# Helical recognition of a nonpolar patch on a polyketide cyclase family protein

The target is a polyketide cyclase/dehydrase and lipid transport protein from Alteromonadaceae, or possibly one domain of it.

Target sequence: MFSISVERTVDKPIAEVFRILSDHANYSQFKAVDKSRLVKEGNDESNGLGAVREIQAAGATLHEEIVAFEPPYLLGYIITYSKPLPYKHELGEIRLTEKAGKTHVHWRSRGHINIPLLGNWYFDKQVEKVGQRAFGSILKFIDNMPAPSAK

Starting minibinder, 92 residues: GVSSSEVLEKIEEFKGVDEDAYEALMKVYEVAINSGDELLLRILKKVLEFIKFVDKIEEDENPSKEDAEQYVKLMEELMELLEEYERRRRRQ

Predicted starting complex, target first:
Amino acid sequence: MFSISVERTVDKPIAEVFRILSDHANYSQFKAVDKSRLVKEGNDESNGLGAVREIQAAGATLHEEIVAFEPPYLLGYIITYSKPLPYKHELGEIRLTEKAGKTHVHWRSRGHINIPLLGNWYFDKQVEKVGQRAFGSILKFIDNMPAPSAK
Amino acid sequence: GVSSSEVLEKIEEFKGVDEDAYEALMKVYEVAINSGDELLLRILKKVLEFIKFVDKIEEDENPSKEDAEQYVKLMEELMELLEEYERRRRRQ
């Protein structure tokens, strides 16, 4: 089983951090993500509950359905389609809290890659390693973004 | 054909280095040899190719676009072999 857990305190307001992390069609702005798009709009909000995003990263194509959407605190998702690796995803969660005028982000992902003959020994380790690097780099990128123009 | 002795030699490289990998690969190898299953040997060879390639690119902090394409190619080839194995098992 892979179990990814990445935390970072980001020097940005919580609403801005949540908006960036819930902007599903623009994940390609992150170095770790090659392509992204919104393949299904959410029930009440385009990026909200029931939305499905397609993420192409590290040679994989993933569809992730938004199953929890509580701005500005919680974004929960589940992988519902994956190529080439057969994901059995159990948890995808991005939780935000305000901390001394900044945003504490806790990003978790848990599941397994079930290859019939090979078990979970190799691909779970690879997914865990790559995922921790990707989540960390995304949060570092957000932390280092220039302040947007006031509007 | 895939050389079983060549496959075994590559699996042996994990002994004393990554015992979990060694044990998992040897279990599949023993089944392949005991049953004369050429598809399992092809799968093992592809897994070993993939692992070696990933180890190579992990030493390089700036992998090329060509490396990314090769990664996808090897993964797709492995998954095709695994799908063939599953289809054969379902036909039984």
């Amino acid at each position: 089983m892979f179990s990814i857990s990445v935390e970072r305190t980001v020097d940005k307001p919580i609403a801005e951090v949540f908006r960036i992390l819930s902007d599903h069609a623009n994940y390609s702005q992150f170095k770790a993500v090659d392509k992204s798009r919104l393949v299904k709009e959410g029930n009440d909000e385009s990026n909200g509950l029931g939305a499905v995003r397609e993420i192409q990263a590290a040679g994989a194509t993933l569809h992730e359905e938004i199953v929890a959407f509580e701005p500005p605190y919680l974004l929960g998702y589940i992988i519902t389609y994956s190529k080439p690796l057969p994901y059995k995803h159990e948890l995808g969660e991005i939780r935000l809290t305000e901390k001394a005028g900044k945003t504490h982000v806790h990003w978790r992902s848990r599941g397994h890659i079930n290859i019939p003959l090979l078990g979970n020994w190799y691909f779970d380790k690879q997914v865990e390693k790559v995922g921790q690097r990707a989540f960390g780099s995304i949060l570092k990128f957000i932390d280092n973004m220039p302040a947007p123009s006031a509007k | 054909g895939v050389s079983s002795s060549e496959v075994l030699e590559k699996i042996e490289e994990f002994k004393g280095v990554d015992e979990d990998a060694y044990e998992a690969l040897m279990k599949v190898y023993e089944v392949a040899i005991n049953s004369g299953d050429e598809l399992l040997l092809r799968i093992l060879k592809k897994v070993l190719e993939f692992i070696k390639f990933v180890d190579k690119i992990e030493e390089d902090e700036n992998p090329s676009k060509e490396d990314a394409e090769q990664y996808v190619k090897l993964m797709e080839e492995l998954m095709e072999l695994l799908e063939e194995y599953e289809r054969r098992r379902r036909r039984q």

The site centers on a nonpolar target loop bearing Ile115, Pro116, Leu117, Leu118 and Trp121. The following helix presents aromatic Tyr122 and Phe123, then a polar edge of Lys125, Gln126 and Lys129. Other target loops contribute Lys31, Ala58, Gly59 and Pro84 through Pro86. The binder meets this surface with its second, third and fourth helices.

All structures and effects on binding described here are computed, and none has been tested by experiment. Each variant is made from the best design so far and compared with it.

## Helix 4 and the nonpolar loops

The first variant has arginine in place of Glu9, asparagine in place of Glu38, isoleucine in place of Met79 and aspartate in place of Glu83. It ranks worse. Of these binder residues, only Met79 starts with steady contacts, against target Pro84 and Ile115. The variant cannot be placed reliably on the target, so the cause remains open.

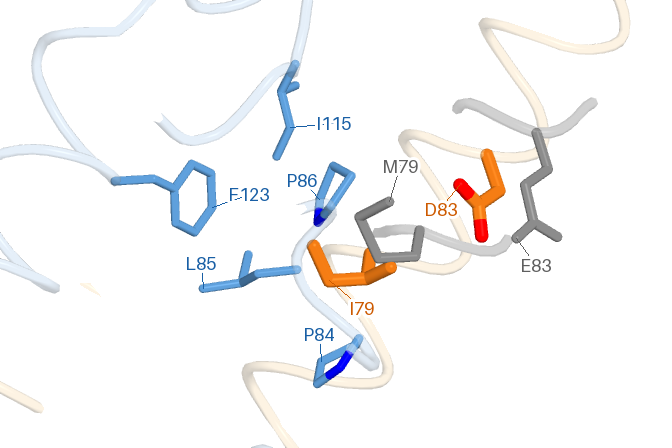
Isoleucine in place of Met79 and aspartate in place of Glu83 near target Pro84 and Ile115, with old side chains gray, new ones orange and target residues blue. Here and below, any dashes link polar atoms that lie close in one sampled model; some don't hold up in repeat predictions, and the text doesn't count them.

Methionine in place of both Lys56 and Glu86, isoleucine in place of Ala68 and valine in place of Leu82 give a predicted gain. Val82 keeps leucine's contact with target Ile115 and adds Pro116, where Met86 now offers a nonpolar chain instead of an acid. Ile68 grazes target Ala58 and Gly59, while Met56 has no lasting partner. Better nonpolar coverage may explain the result, and all four mutations carry forward.

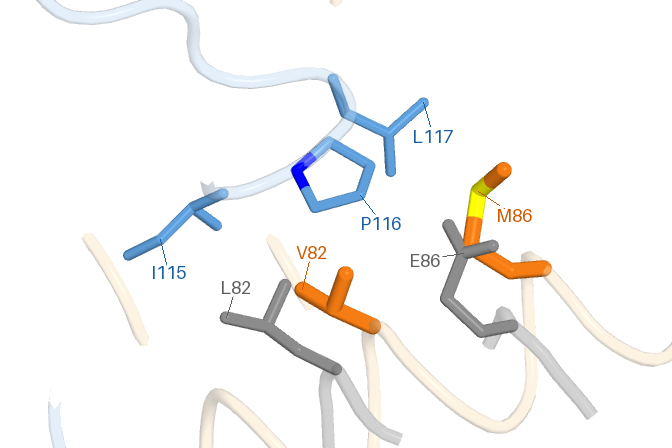
Valine in place of Leu82 and methionine in place of Glu86, beside target Ile115 and Pro116.

With tyrosine in place of Ile51 and leucine in place of Met75, the design ranks far worse. Position 51 keeps target Tyr122 but loses Trp121, and position 75 keeps target Pro84 and Phe123 but loses Leu85. Binder Leu78 also leaves target Leu118. The bulky tyrosine may disturb the fit, although neither mutation is tested alone.

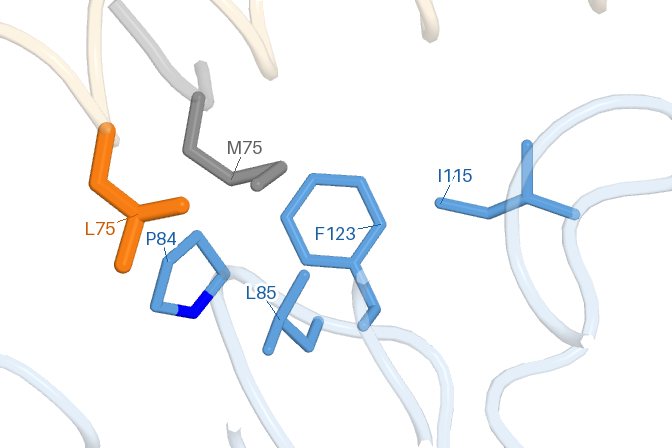
Leucine in place of Met75, among target Pro84, Leu85 and Phe123.

Valine in place of Ile51, leucine in place of Tyr71, isoleucine in place of Val72 and arginine in place of Leu78 bring a large predicted loss. No dependable arrangement of the complex emerges. Since Leu78 normally rests on target Leu118, the cost of burying a charge is one plausible cause.

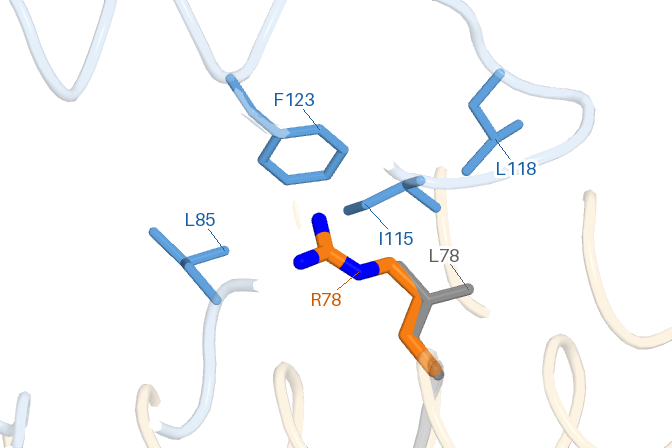
Arginine in place of Leu78, overlaid on the earlier design's pose near target Leu118 and Phe123.

Another variant puts tryptophan in place of Asp20, phenylalanine in place of Glu76 and valine in place of both Met79 and Tyr85. It ranks far worse, and its position on the target is uncertain. In the best design so far, Met79 meets target Pro86 and Ile115, and Tyr85 meets target Leu117. The valines may be too short to do the same.

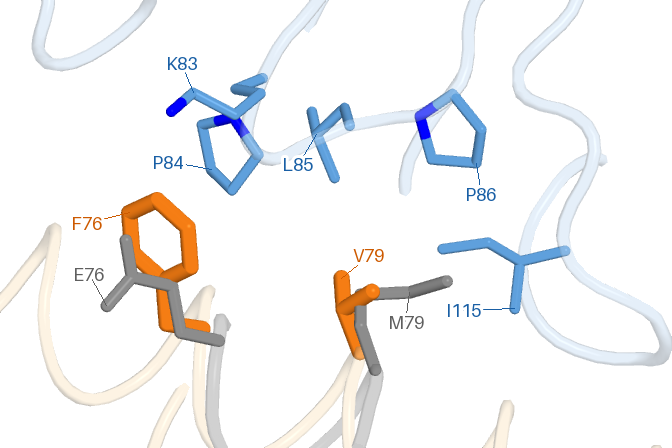
Valine in place of Met79 and phenylalanine in place of Glu76, near target Pro84, Pro86 and Ile115.

## The aromatic patch and its polar edge

Glutamine in place of both Asp20 and Tyr85, tyrosine in place of Ala24 and phenylalanine in place of Glu76 yield a predicted loss. Where Ala24 meets only target Trp121, Tyr24 adds Leu117 and Leu118 and hydrogen bonds to the Leu117 backbone. Phe76 settles against target Pro84. However, position 85 gives up target Leu117 and Leu78 gives up target Leu118, suggesting that new contacts need not repay the disruption of existing ones.

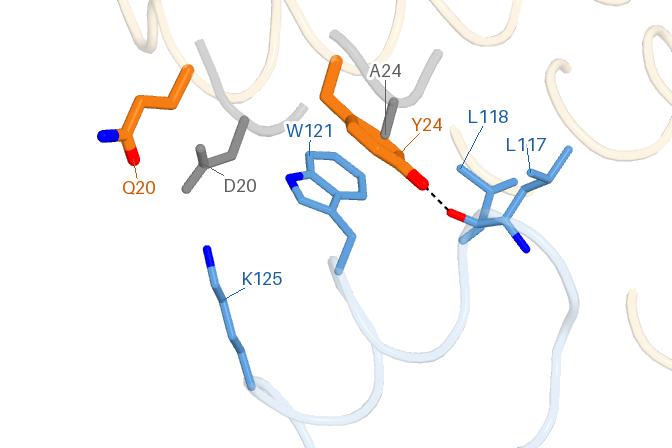
Tyrosine in place of Ala24 and glutamine in place of Asp20, with target Leu117, Trp121 and Lys125.

When glutamate in place of Phe50 joins valine in place of Ile51, tyrosine in place of Met79 and leucine in place of Val82, the predicted loss is large. The modeled complex is too uncertain to interpret. Phe50 ordinarily lies against target Tyr122 and Phe123, whose rings would probably compensate a carboxylate poorly for its lost water.

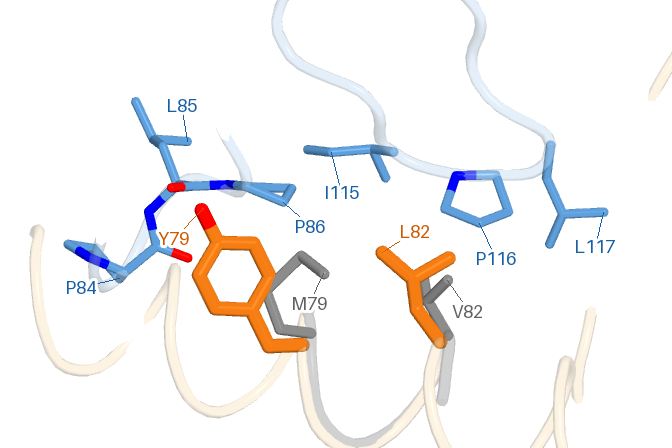
Tyrosine in place of Met79 and leucine in place of Val82, overlaid on the earlier design's pose near target Pro86, Ile115 and Pro116.

The next variant has glutamate in place of Asp20, glutamine in place of both Ala24 and Glu58, and leucine in place of Met75. It ranks better and becomes the best design so far. One methylene longer than aspartate, Glu20 turns a glancing contact with target Lys125 into a salt bridge. Gln58 trades a salt bridge to target Lys129 for a hydrogen bond and keeps its bond to Gln126, while Gln24 stays on target Trp121. This polar pairing may outweigh Leu78's departure from target Leu118.

Leu75 here retains target Pro84, Leu85 and Phe123, which points toward Tyr51 as the trouble in their earlier pairing.

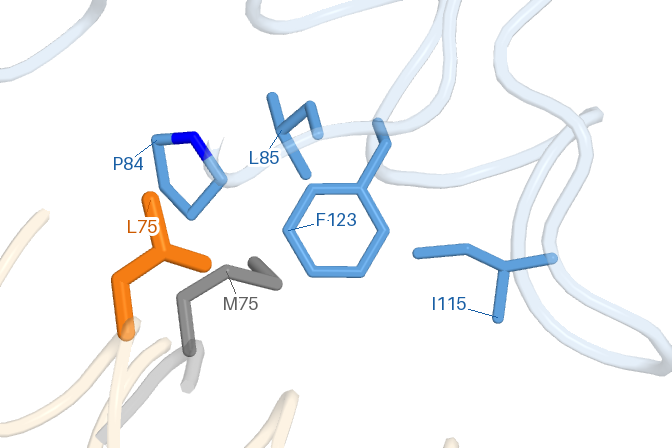
Leucine in place of Met75, with target Pro84, Leu85 and Phe123.

Leucine in place of both Glu20 and Glu83 ranks worse. Leu20 lies against target Trp121 but cannot form the salt bridge to Lys125. Position 83 has no steady partner in either form, so the missing charge pair is the likelier cause.

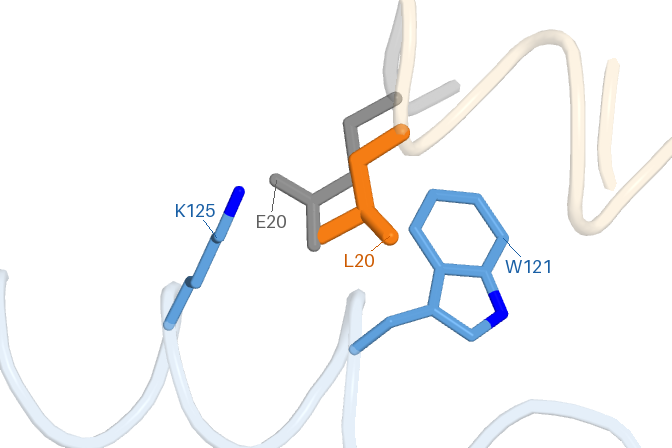
Leucine in place of Glu20, beside target Trp121 and Lys125.

Valine in place of Gln24, Ile51 and Met79, together with aspartate in place of Gln58, produces a large predicted loss. Val24 and Val51 keep target Trp121 and Tyr122, respectively, but Val79 loses target Pro86 and Ile115 and only brushes Pro84. Asp58 forms a salt bridge with target Lys129 while giving up the bond to Gln126. Insufficient reach at 58 and 79 is a reasonable reading.

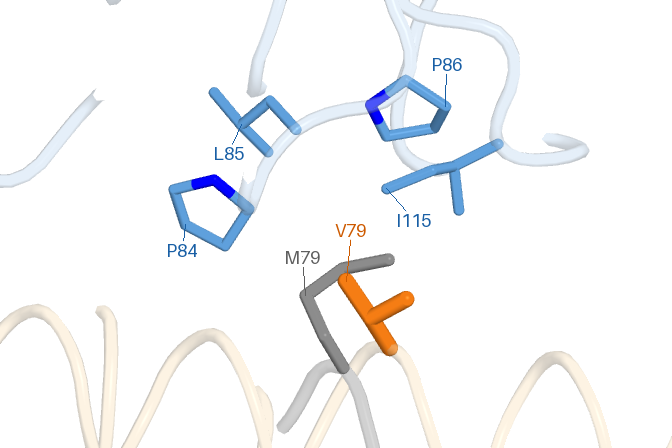
Valine in place of Met79, near target Pro84, Pro86 and Ile115.

With arginine in place of Asn62, valine in place of Leu75, histidine in place of Leu78 and alanine in place of Met86, the variant ranks worse. Arg62 sets a positive charge beside target Lys31, where asparagine makes a hydrogen bond. Ala86 loses target Pro116, and position 78 shifts from target Phe123 to Ile115, while Val75 keeps its partners. Repulsion and lost packing may both contribute, though contacts also rearrange elsewhere.

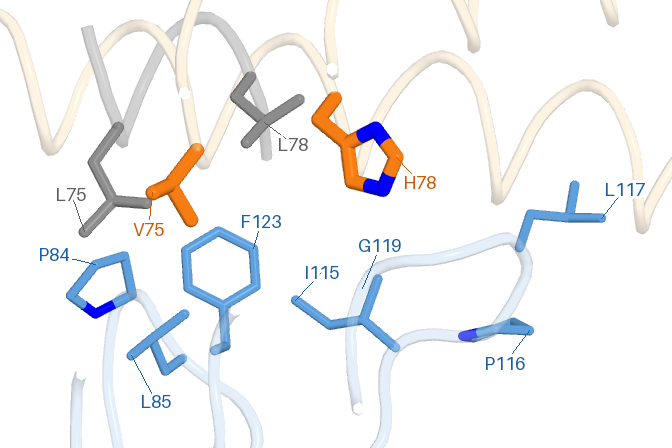
Valine in place of Leu75 and histidine in place of Leu78, with target Pro84, Ile115 and Phe123.

## Around target Leu117 and Leu118

Phenylalanine in place of Val28 and alanine in place of Val47 produce a predicted gain, and both carry forward. Val28 only skims target Leu117 and Leu118, whereas the phenyl ring rests against both. Ala47 still meets target Leu118, and Leu78 regains it. The smaller residue may make room for the larger, but their effects cannot be separated.

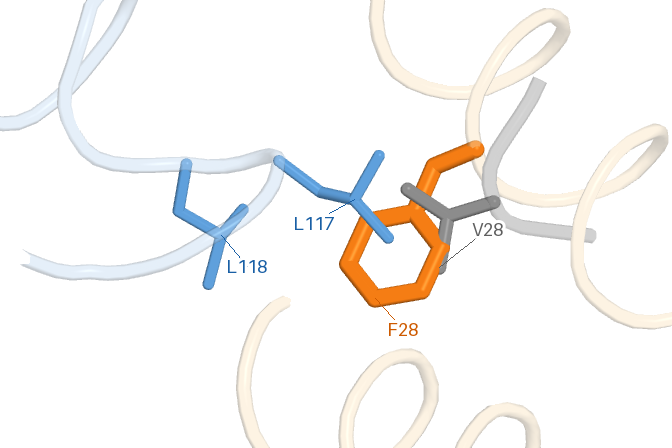
Phenylalanine in place of Val28, beside target Leu117 and Leu118.

A variant with aspartate in place of Ala21 and glutamine in place of Phe28 ranks far worse. Asp21 gains a salt bridge to target Lys125 as Glu20 loses its own, so the pairing merely moves. Gln28 keeps target Leu117 but loses Leu118. An acid against target Trp121 and an amide against leucine probably suit these surfaces less well than the nonpolar originals.

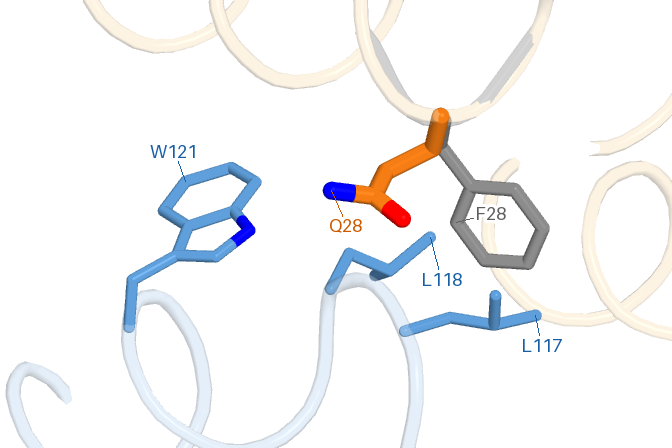
Glutamine in place of Phe28, with target Leu117, Leu118 and Trp121.

Methionine in place of Val31, leucine in place of Ile51, aspartate in place of Ile68 and phenylalanine in place of Tyr85 lead to a large predicted loss. Met31 makes fuller contact with target Leu117, Leu51 stays on target Tyr122, and Asp68 loses a light touch on target Ala58 and Gly59. Binder position 85 has no steady contact either way. These modest changes do not explain the size of the loss.

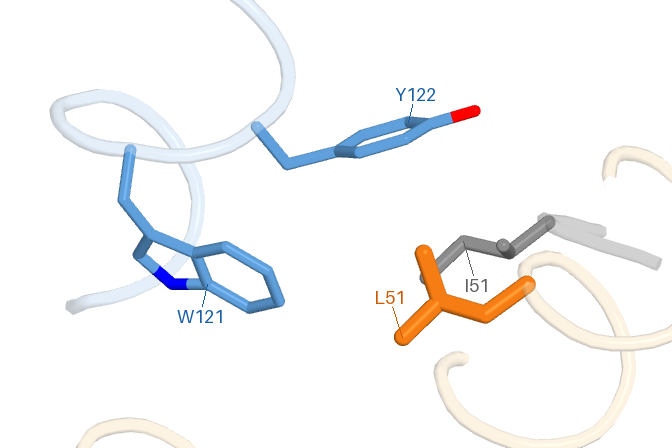
Leucine in place of Ile51, beside target Trp121 and Tyr122.

Given leucine in place of both Glu20 and Phe28, aspartate in place of Glu76 and asparagine in place of Leu78, the design ranks far worse. Its contacts cannot be assigned with confidence. The mutations remove the acid paired with target Lys125 and put a polar group where Leu78 covers target Leu118 and Phe123, either of which could be costly.

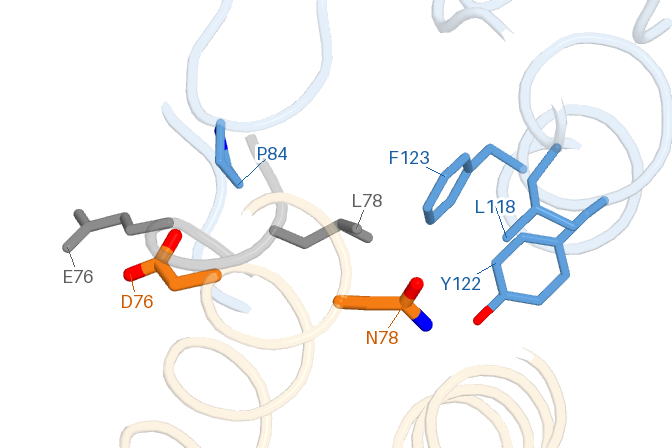
Asparagine in place of Leu78 and aspartate in place of Glu76, near target Pro84, Leu118 and Phe123.

Tyrosine in place of Glu20 comes with arginine in place of Ala47, glutamine in place of Phe50 and histidine in place of Asn62. The result is a large predicted loss. Arg47 brings a charged side chain against target Leu118 and Trp121, and Gln50 keeps little of phenylalanine's contact with target Tyr122 and Phe123. Tyr20 meets target Trp121, His62 meets target Lys31, and binder Asp18 takes over the salt bridge to Lys125. These peripheral contacts apparently cannot offset a more polar center.

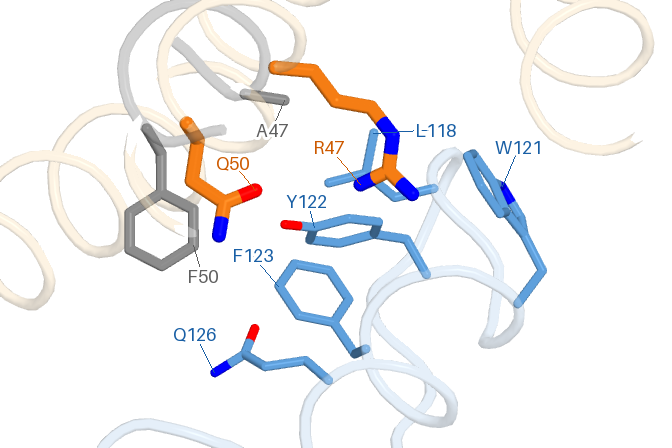
Arginine in place of Ala47 and glutamine in place of Phe50, with target Leu118, Trp121, Tyr122 and Phe123.

A variant with glutamine in place of Glu38, valine in place of Ile43, methionine in place of Leu74 and isoleucine in place of Met79 ranks better, and its mutations are kept. Ile79 holds target Ile115 but loses Pro86, Val43 brushes target Leu117, and positions 38 and 74 remain without steady partners. Elsewhere, Tyr85 regains target Leu117, Val82 moves from target Ile115 to Pro116, and Phe28 loses target Leu118. The binder may sit better along the loop, but these mixed changes identify no single cause.

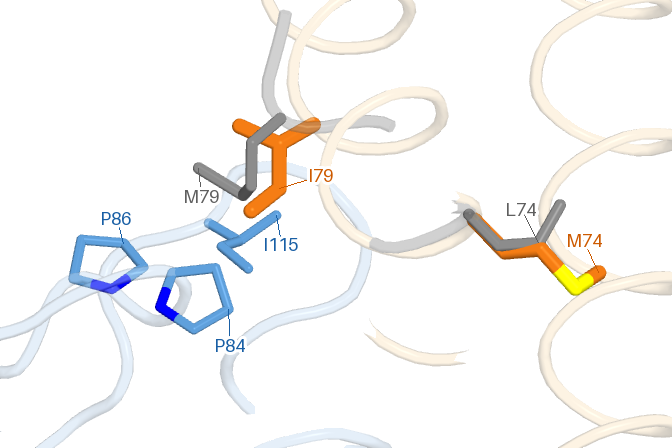
Isoleucine in place of Met79 and methionine in place of Leu74, near target Pro84, Pro86 and Ile115.

## The whole interface

This last variant is the best overall. It ranks far better than the starting design, and its interface is predicted with confidence.

Final sequence: GVSSSEVLEKIEEFKGVDEEAYEQLMKFYEVAINSGDQLLLRVLKKALEFIKFVDMIQEDENPSKEDIEQYVKMLEELIELVEEYMRRRRRQ

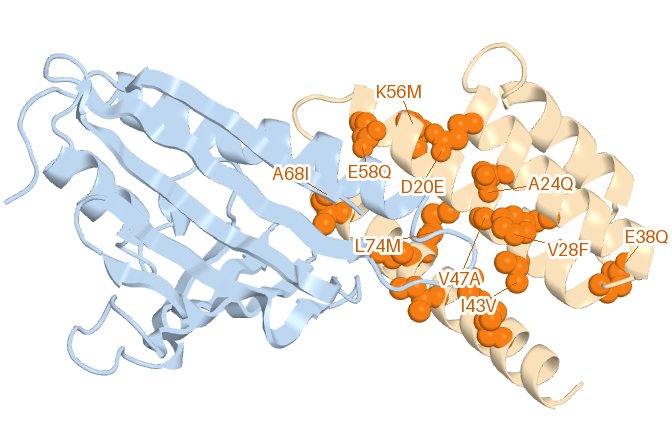
The final complex, with the target pale blue, the binder pale orange and side chains that differ from the start shown as orange spheres.

Because the mutations come in groups, preferences at single positions are inferences. The predictions favor a continuous nonpolar face: binder Phe28, Ala47, Leu78 and Tyr85 around target Leu117 and Leu118, Ala21 and Leu25 on target Trp121, and Phe50 and Ile51 at the target's Tyr122 and Phe123 pair. Along helix 4, they favor nonpolar chains at 68 and 72 for target Ala58 and Gly59, leucine or methionine at 75 for target Pro84, Leu85 and Phe123, isoleucine or methionine at 79 for target Ile115, and Val82 and Met86 for target Pro116.

At the edge, they favor polar side chains with enough reach: glutamate at 20 for target Lys125, and glutamine at 58 for target Gln126 and Lys129. They disfavor the charged or polar replacements tried at binder positions 21, 28, 47, 50 and 78, valine at 79, and a positive charge beside target Lys31. They also favor keeping Ile51, since every variant that replaces it ranks far worse, even when the substitute is as similar as valine or leucine.